Target, ubiquitin-conjugating enzyme E2-17 kDa isoform X3: MSTPARRRLMRDFKRLQEDPPTGVSGAPTDNNIMIWNAVIFGPHDTPFEDGTFKLTIEFTEEYPNKPPTVRFVSKMFHPNVYADGGICLDILQNRWSPTYDVSAILTSIQHLIYRSSITSLIIIIP

Starting nanobody binder, numbered sequentially along the chain: QVQLVESGGGLVQSGDSLRLSCTASGRLSSFLLLGWYRQAPGKRRELVADIFLKDLFDYADSVKGRFTISRDNTKDTVYLQMNSLKPEDTAVYYCNAWSRSTMQTYWGKGTQVTVSS

Folding the sequences together gives this model.
Amino acid sequence: MSTPARRRLMRDFKRLQEDPPTGVSGAPTDNNIMIWNAVIFGPHDTPFEDGTFKLTIEFTEEYPNKPPTVRFVSKMFHPNVYADGGICLDILQNRWSPTYDVSAILTSIQHLIYRSSITSLIIIIP
Amino acid sequence: QVQLVESGGGLVQSGDSLRLSCTASGRLSSFLLLGWYRQAPGKRRELVADIFLKDLFDYADSVKGRFTISRDNTKDTVYLQMNSLKPEDTAVYYCNAWSRSTMQTYWGKGTQVTVSS
């Protein structure tokens, strides 16, 4: 049976593929629409151009009324990244809006990485 | 490289049934989104039906109850069963799939369905 969260995630996926933001990609895992794998590519014309930031996104049945949990797969040391890979980003916490979709989530994380004049503090451990 | 080949189109009369098939050159199980679109002359291409992740189905309102999408992974084929066909169902029907391995959408070349009154 399809739930409202599952139907919204199907729409989010279709929107992501029809109008993909530059430098991001994401899709659900093969067997669970509530768990996604995502990739954010390093910014053009930077030392991180060949870098790849892998994430998991875990949704609940309360999506989009509640935000998902987003975690970096790679270990890193960053002021906005917790030891377990969680991300300190306001739209994933107290500034969440049900109008944000997966494209908006990925774009916001990408902006955090690009704006990171602290990119020298990001260490990706395979 | 993914290829999608549609078959089963043709000329039928109003009220008839027809089953379209779309065979993928790769394994069907590697596609997250599988579907059928149609385009009548002078109109935009529109979604008819799709399957997302095996068990999430979507149908255009105009075909609900008459059309059924299904898949057979052993034959790498997706089907569109079209019952109670109407002249307004006349269109070129396209198979569509999104591949996890290439992260790209693929389209078939289409098969003509013509429904006479």

All structures and binding effects described here were predicted by computation, and none was measured.

## Step 1: Ser30Gly/Phe57Thr

Neither binder Ser30 in CDR1 nor Phe57 in CDR2 had a stable contact with the target. Ser30Gly/Phe57Thr was favored by the calculation and became the running best. Gly30 also made no lasting contact, but Thr57 formed a backbone hydrogen bond to target Arg7, and binder Leu56 gained packing against target Met10. CDR2 may have settled closer to the target, although neither mutation could be credited alone.

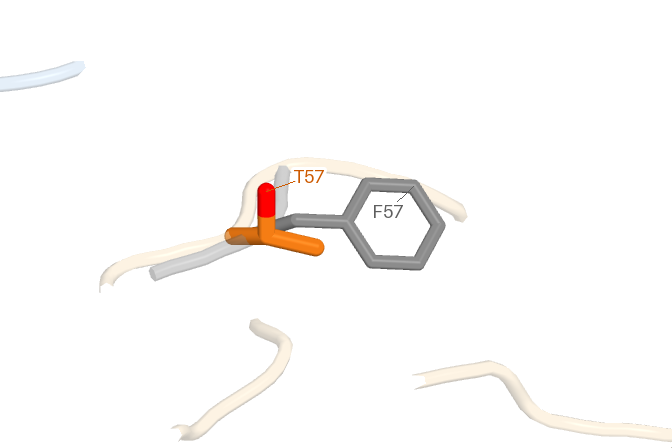
Phe57Thr, with the old side chain in gray and the new in orange; target residues, blue in close-ups, were too distant to draw. In every panel, a dashed line is a polar contact in that particular model; only those that persist from model to model count as bonds in the text.

## Step 2: Leu32Ile/Arg100Lys

Binder Leu32 in CDR1 lay against target Phe13, while Arg100 in CDR3 formed a salt bridge with target Asp30 and a hydrogen bond to the target Pro28 backbone. Leu32Ile/Arg100Lys was predicted to be tolerated, without gain, and was not kept. Lys100 retained only the salt bridge, and Ile32 touched both Phe13 and Pro28. The added packing may have offset the lost hydrogen bond.

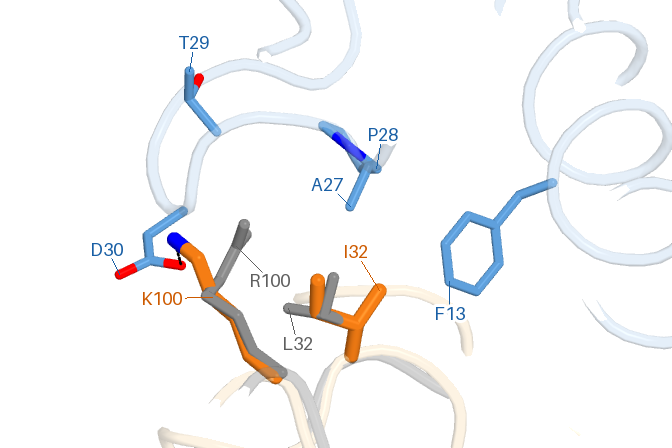
Leu32Ile/Arg100Lys with target Phe13, Pro28 and Asp30.

## Step 3: Met103Gln

Binder Met103 in CDR3 rested against Ser25, in a target strand. Met103Gln was expected to help and was carried forward. Gln103 only grazed Ser25, so the contacts did not explain the gain. A polar amide may have suited this peripheral site better than a hydrophobic side chain.

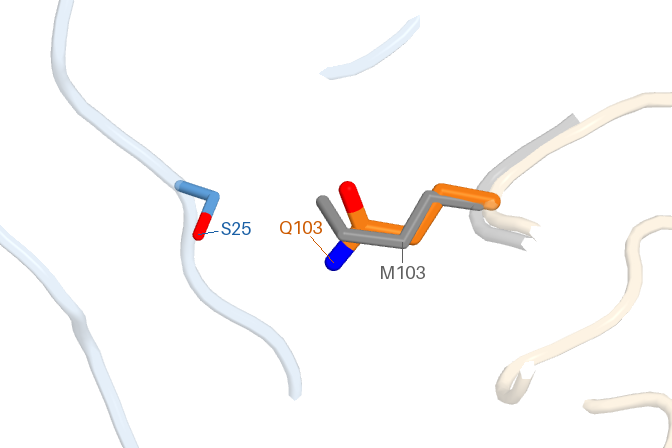
Met103Gln beside target Ser25.

## Step 4: Asp58Arg/Arg100Tyr

Binder Asp58 in CDR2 formed salt bridges with target Arg7 and Lys14, and binder Arg100 engaged target Pro28 and Asp30. Asp58Arg/Arg100Tyr was predicted to be severely damaging and was discarded. The variant could not be placed reliably on the target. The likely cause was lost charge complementarity: one mutation put a positive charge near two basic residues, and the other removed the partner of an acidic one.

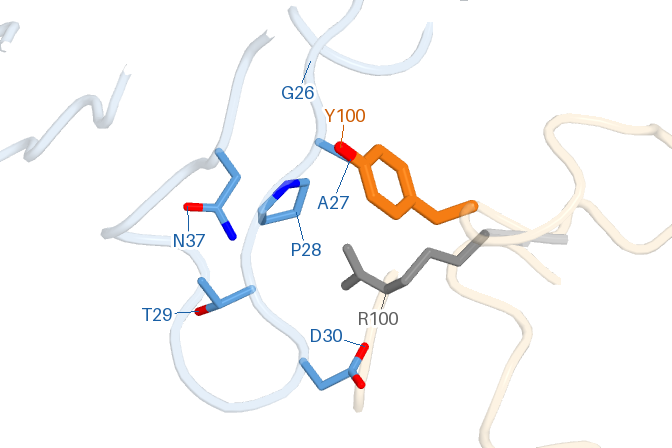
Arg100Tyr, superimposed on the earlier design's pose, with target Pro28, Asp30 and Asn37.

## Step 5: Leu56Met/Asp58Tyr

Binder Leu56 in CDR2 contacted target Ser2, Arg6 and Met10, near the salt bridges from binder Asp58 to target Arg7 and Lys14. The calculation strongly disfavored Leu56Met/Asp58Tyr, and the running best stood. No dependable binding geometry emerged. As in step 4, the carboxylate at position 58 had been removed, which suggested that it mattered, though neither step isolated it.

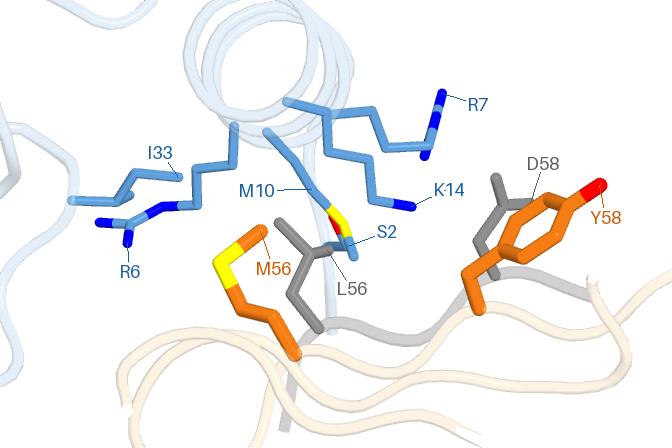
Leu56Met/Asp58Tyr with target Ser2, Arg6, Arg7, Met10 and Lys14.

## Step 6: Leu34Val

Binder Leu34 in CDR1 made no persistent target contact. Leu34Val was predicted to be neutral and was not adopted. Val34 likewise stayed out of the interface, which probably explained why a smaller aliphatic side chain made little difference.

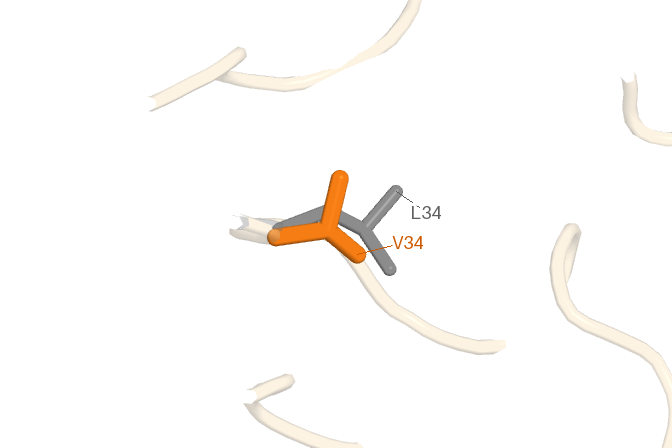
Leu34Val, with no target residue near enough to draw.

## Step 7: Thr57Asp/Arg100Lys

Binder Thr57 made the backbone hydrogen bond to target Arg7, and binder Arg100 bonded to target Pro28 and Asp30. Thr57Asp/Arg100Lys was expected to hurt greatly and was dropped. Asp57 kept the backbone bond, while Lys100 kept the salt bridge but lost the bond to Pro28. Because Arg100Lys had been tolerated in step 2, suspicion fell on Asp57, which added a negative charge next to binder Asp58. However, Leu32Ile could have masked a cost of lysine in that earlier step.

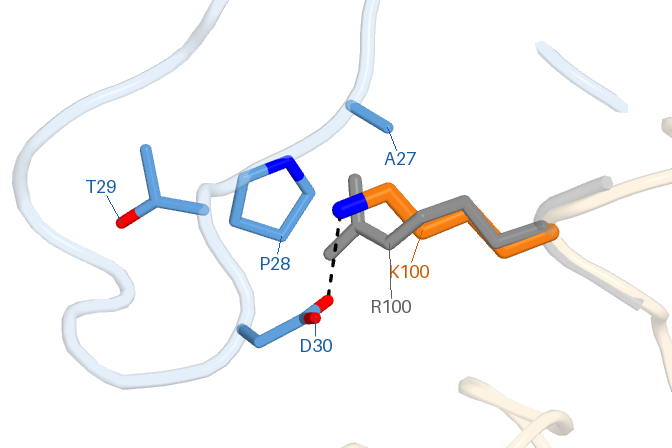
Arg100Lys with target Ala27, Pro28, Thr29 and Asp30.

## Step 8: Phe52Ile/Thr57Phe

Binder Phe52 in CDR2 covered a hydrophobic patch formed by target Met10, Phe13, Pro28 and Ile33, and binder Thr57 bonded to target Arg7. Phe52Ile/Thr57Phe was heavily disfavored by the calculation and was not kept. Ile52 reached only Met10 and Phe13, and the restored Phe57 merely brushed Met10, without the backbone bond. Binder Asp58 lost its salt bridge to Arg7, and the contacts of binder Leu53 and Leu56 shifted toward the target loop around Asn32 and Ile33. The β-branched isoleucine may have covered the patch poorly, but partly undoing step 1 could also have contributed.

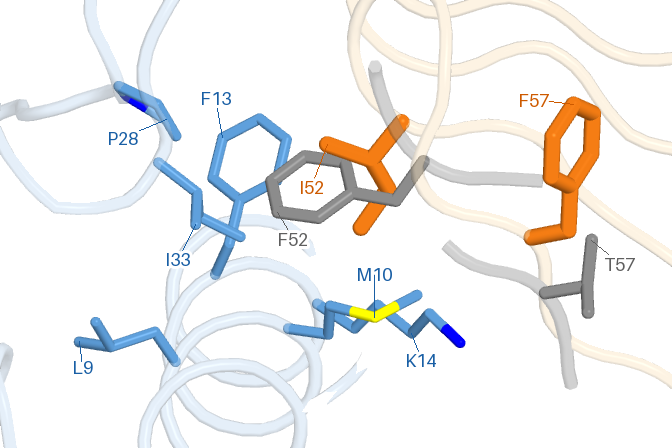
Phe52Ile/Thr57Phe with target Met10, Phe13, Pro28 and Ile33.

## Step 9: Leu53Lys

Binder Leu53 in CDR2 sat against target Pro28 and Ile33. Leu53Lys was predicted to be damaging, so leucine stayed. Lys53 made only marginal contact with target Asp30 and formed no salt bridge. Despite some new packing elsewhere, binder Phe52 lost target Phe13, and binder Thr57 lost its bond to target Arg7. A charged side chain was apparently a poor substitute on this nonpolar surface.

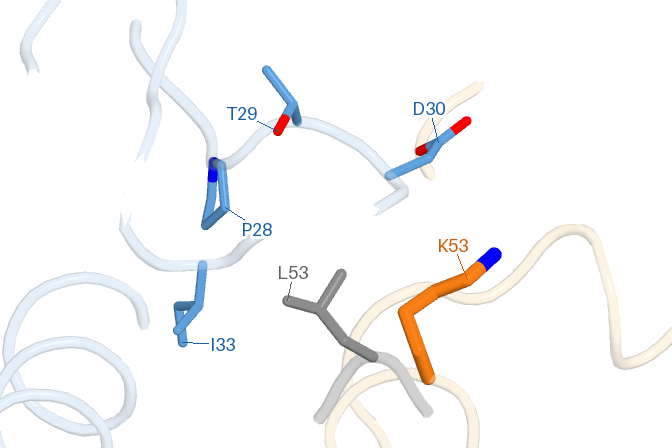
Leu53Lys with target Pro28, Asp30 and Ile33.

## Step 10: Leu53Val/Leu56Ile

Binder Leu53 touched target Pro28 and Ile33, and binder Leu56 touched target Ser2, Arg6 and Met10. Leu53Val/Leu56Ile was expected to hurt and was set aside. Val53 retained only Pro28, and Ile56 exchanged its former partners for Ile33, while binder Asp50 and Asp58 moved against Met10. Since both replacements were still hydrophobic, side-chain length or branching probably mattered at one or both sites.

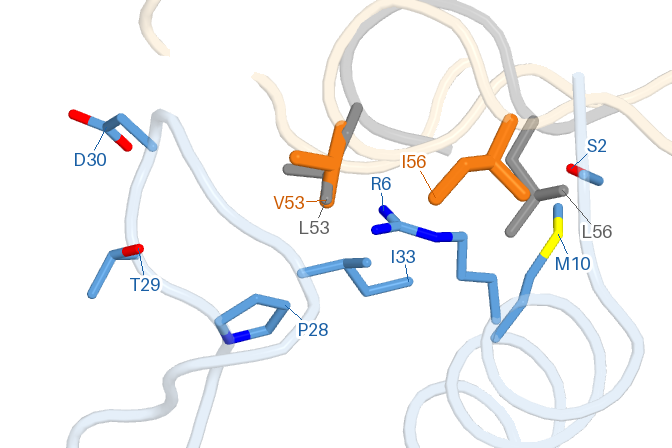
Leu53Val/Leu56Ile with target Ser2, Arg6, Met10, Pro28 and Ile33.

## Step 11: Leu56Arg/Thr57Asp

Binder Leu56 lay along target Ser2, Arg6 and Met10, with neighboring Thr57 bonded to target Arg7. The calculation strongly disfavored Leu56Arg/Thr57Asp, leaving the running best unchanged. The modelled complex was too uncertain for contacts to be assigned. Arg56 may have been repelled by the target's arginines, but Asp57 had also featured in the large loss of step 7, so either could have been responsible.

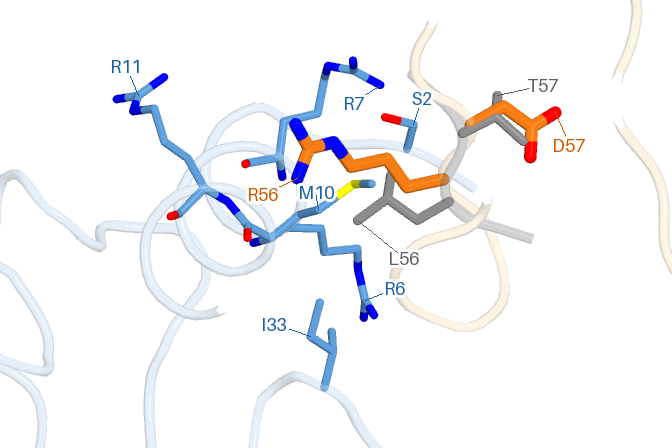
Leu56Arg/Thr57Asp, superimposed on the earlier design's pose, with target Arg6, Arg7, Met10 and Arg11.

## Step 12: Phe52Leu/Ser99Arg

Binder Phe52 contacted target Met10, Phe13, Pro28 and Ile33, whereas Ser99 in CDR3 had no consistent target partner. Phe52Leu/Ser99Arg was predicted to be advantageous and became the running best. Leu52 gave up Pro28 but, unlike isoleucine in step 8, kept Ile33 along with Met10 and Phe13. Binder Asp50, Leu53 and Leu56 gained packing against target Met10, Asp30 and Ile33, respectively, while binder Thr57 and Asp58 lost their bonds to target Arg7. The smaller leucine may have let its neighbors close in on the patch. Arg99 made no stable contact, but an indirect contribution could not be excluded.

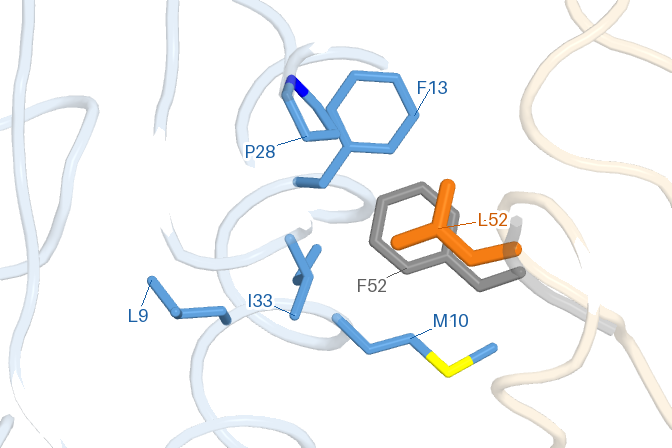
Phe52Leu with target Met10, Phe13, Pro28 and Ile33.

## Step 13: Leu52Ile/Leu53Gly

Binder Leu52 rested on target Met10, Phe13 and Ile33, and binder Leu53 on target Pro28, Asp30 and Ile33. Leu52Ile/Leu53Gly was predicted to be highly damaging and was rejected. No trustworthy bound arrangement was found. Reshaping one side chain and removing the next probably dismantled the hydrophobic center of the interface, and glycine may also have loosened the loop.

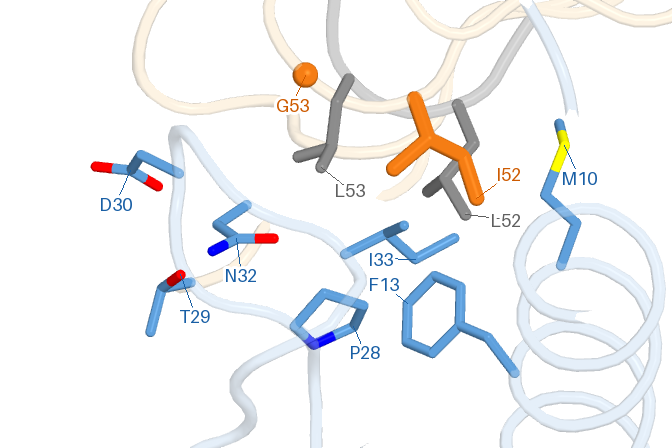
Leu52Ile/Leu53Gly with target Met10, Phe13, Pro28, Asp30 and Ile33.

## Step 14: Leu53Tyr

Binder Leu53 was in contact with target Pro28, Asp30 and Ile33. Leu53Tyr was expected to hurt severely and was not kept. Tyr53 hydrogen-bonded to the backbone of target Thr29, Asn32 and Ile33 and lay along the loop from Asp30 to Ile33, while binder Leu32 gained target Phe13. These added contacts did not account for the outcome. The lost packing against Pro28, or the cost of fitting a bulky ring and desolvating its hydroxyl, may have outweighed them.

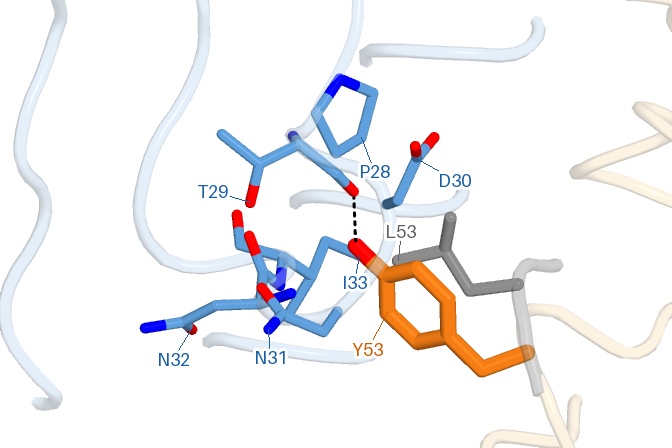
Leu53Tyr with target residues Pro28 through Ile33.

## Step 15: Leu53Asp

The same binder leucine, lying against target Pro28, Asp30 and Ile33, was changed to aspartate. Leu53Asp was disfavored by the calculation and was discarded. Asp53 only skimmed target Asp30 and Asn31, and binder Leu56 lost target Ile33, although binder Thr57 and Asp58 regained their bonds to target Arg7. The carboxylate probably forfeited nonpolar packing and may have been repelled by Asp30.

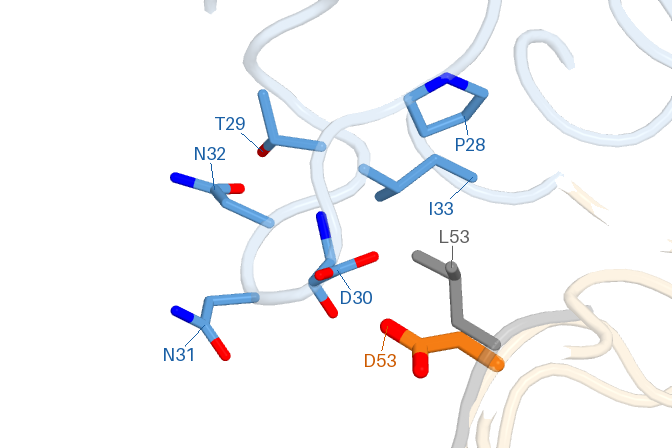
Leu53Asp with target Pro28, Asp30, Asn31 and Ile33.

## Step 16: Leu53Tyr/Thr57Trp

Binder Leu53 contacted target Pro28, Asp30 and Ile33, while binder Thr57 by now only grazed target Met10. Leu53Tyr/Thr57Trp was predicted to be damaging and was not adopted. Tyr53 repeated its contacts from step 14, Trp57 scarcely reached Met10, and binder Leu52 and Asp58 lost their packing against that methionine. Tyrosine was again the likely liability; the contacts did not explain why the penalty was smaller than for Leu53Tyr alone.

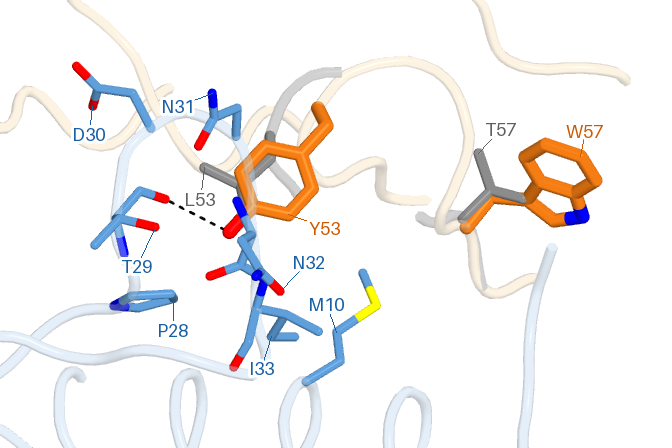
Leu53Tyr/Thr57Trp with target Met10 and Pro28 through Ile33.

## Step 17: Leu56Ser

Binder Leu56 nestled against target Arg6, Met10 and Ile33. Leu56Ser was expected to hurt, and leucine was retained. Ser56 made only glancing contact with those residues and target Ser2, and binder Leu53 lost target Pro28. Binder Thr57 gained a backbone hydrogen bond to Ser2 and binder Asp58 met target Arg7, but these apparently could not replace the nonpolar bulk of leucine.

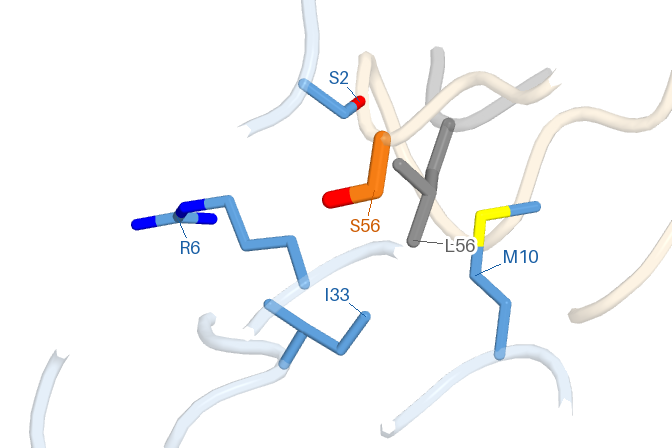
Leu56Ser with target Ser2, Arg6, Met10 and Ile33.

## Final design and target preferences

The overall best design came from step 12 and carried Ser30Gly/Phe52Leu/Phe57Thr/Ser99Arg/Met103Gln. The calculation strongly favored it over the starting nanobody, and its interface was predicted with moderate confidence.

Final sequence: QVQLVESGGGLVQSGDSLRLSCTASGRLSGFLLLGWYRQAPGKRRELVADILLKDLTDYADSVKGRFTISRDNTKDTVYLQMNSLKPEDTAVYYCNAWRRSTQQTYWGKGTQVTVSS

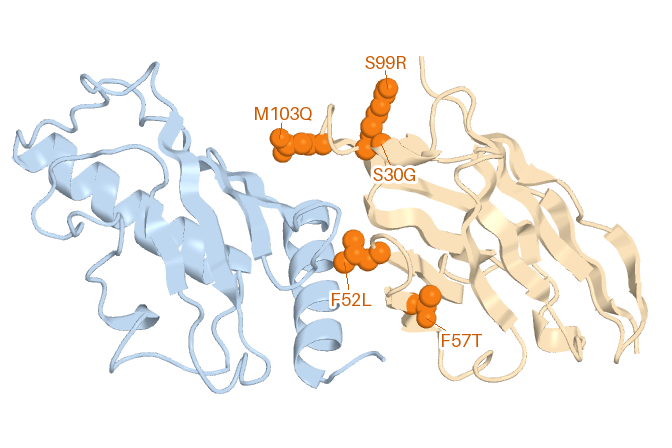
The final complex, with the target in pale blue, the binder in pale orange and side chains that differ from the start as orange spheres.

The predictions favored leucines at binder positions 52, 53 and 56, together covering target Met10, Phe13, Pro28 and Ile33. Complementary charges flanked this patch: binder Asp50 and Asp58 paired with target Lys14, and binder Arg100 paired with target Asp30 while bonding to the Pro28 backbone. Binder Leu33 lay against target Phe13 and Lys14, and binder Trp98 contacted Phe13 and hydrogen-bonded to target Gln17, although these two, like Asp50, were never varied. Binder positions 30, 34, 99 and 103, with little or no target contact, accepted change.

The predictions argued against lysine, aspartate or tyrosine at binder position 53 and serine at 56. Less certainly, because the mutations came in pairs, they argued against β-branched residues in place of the three leucines, glycine at 53, arginine at 56, aspartate at 57 and removal of Asp58. Overall, they favored well-fitted, medium-sized aliphatic side chains bordered by salt bridges, even over a larger residue offering more hydrogen bonds.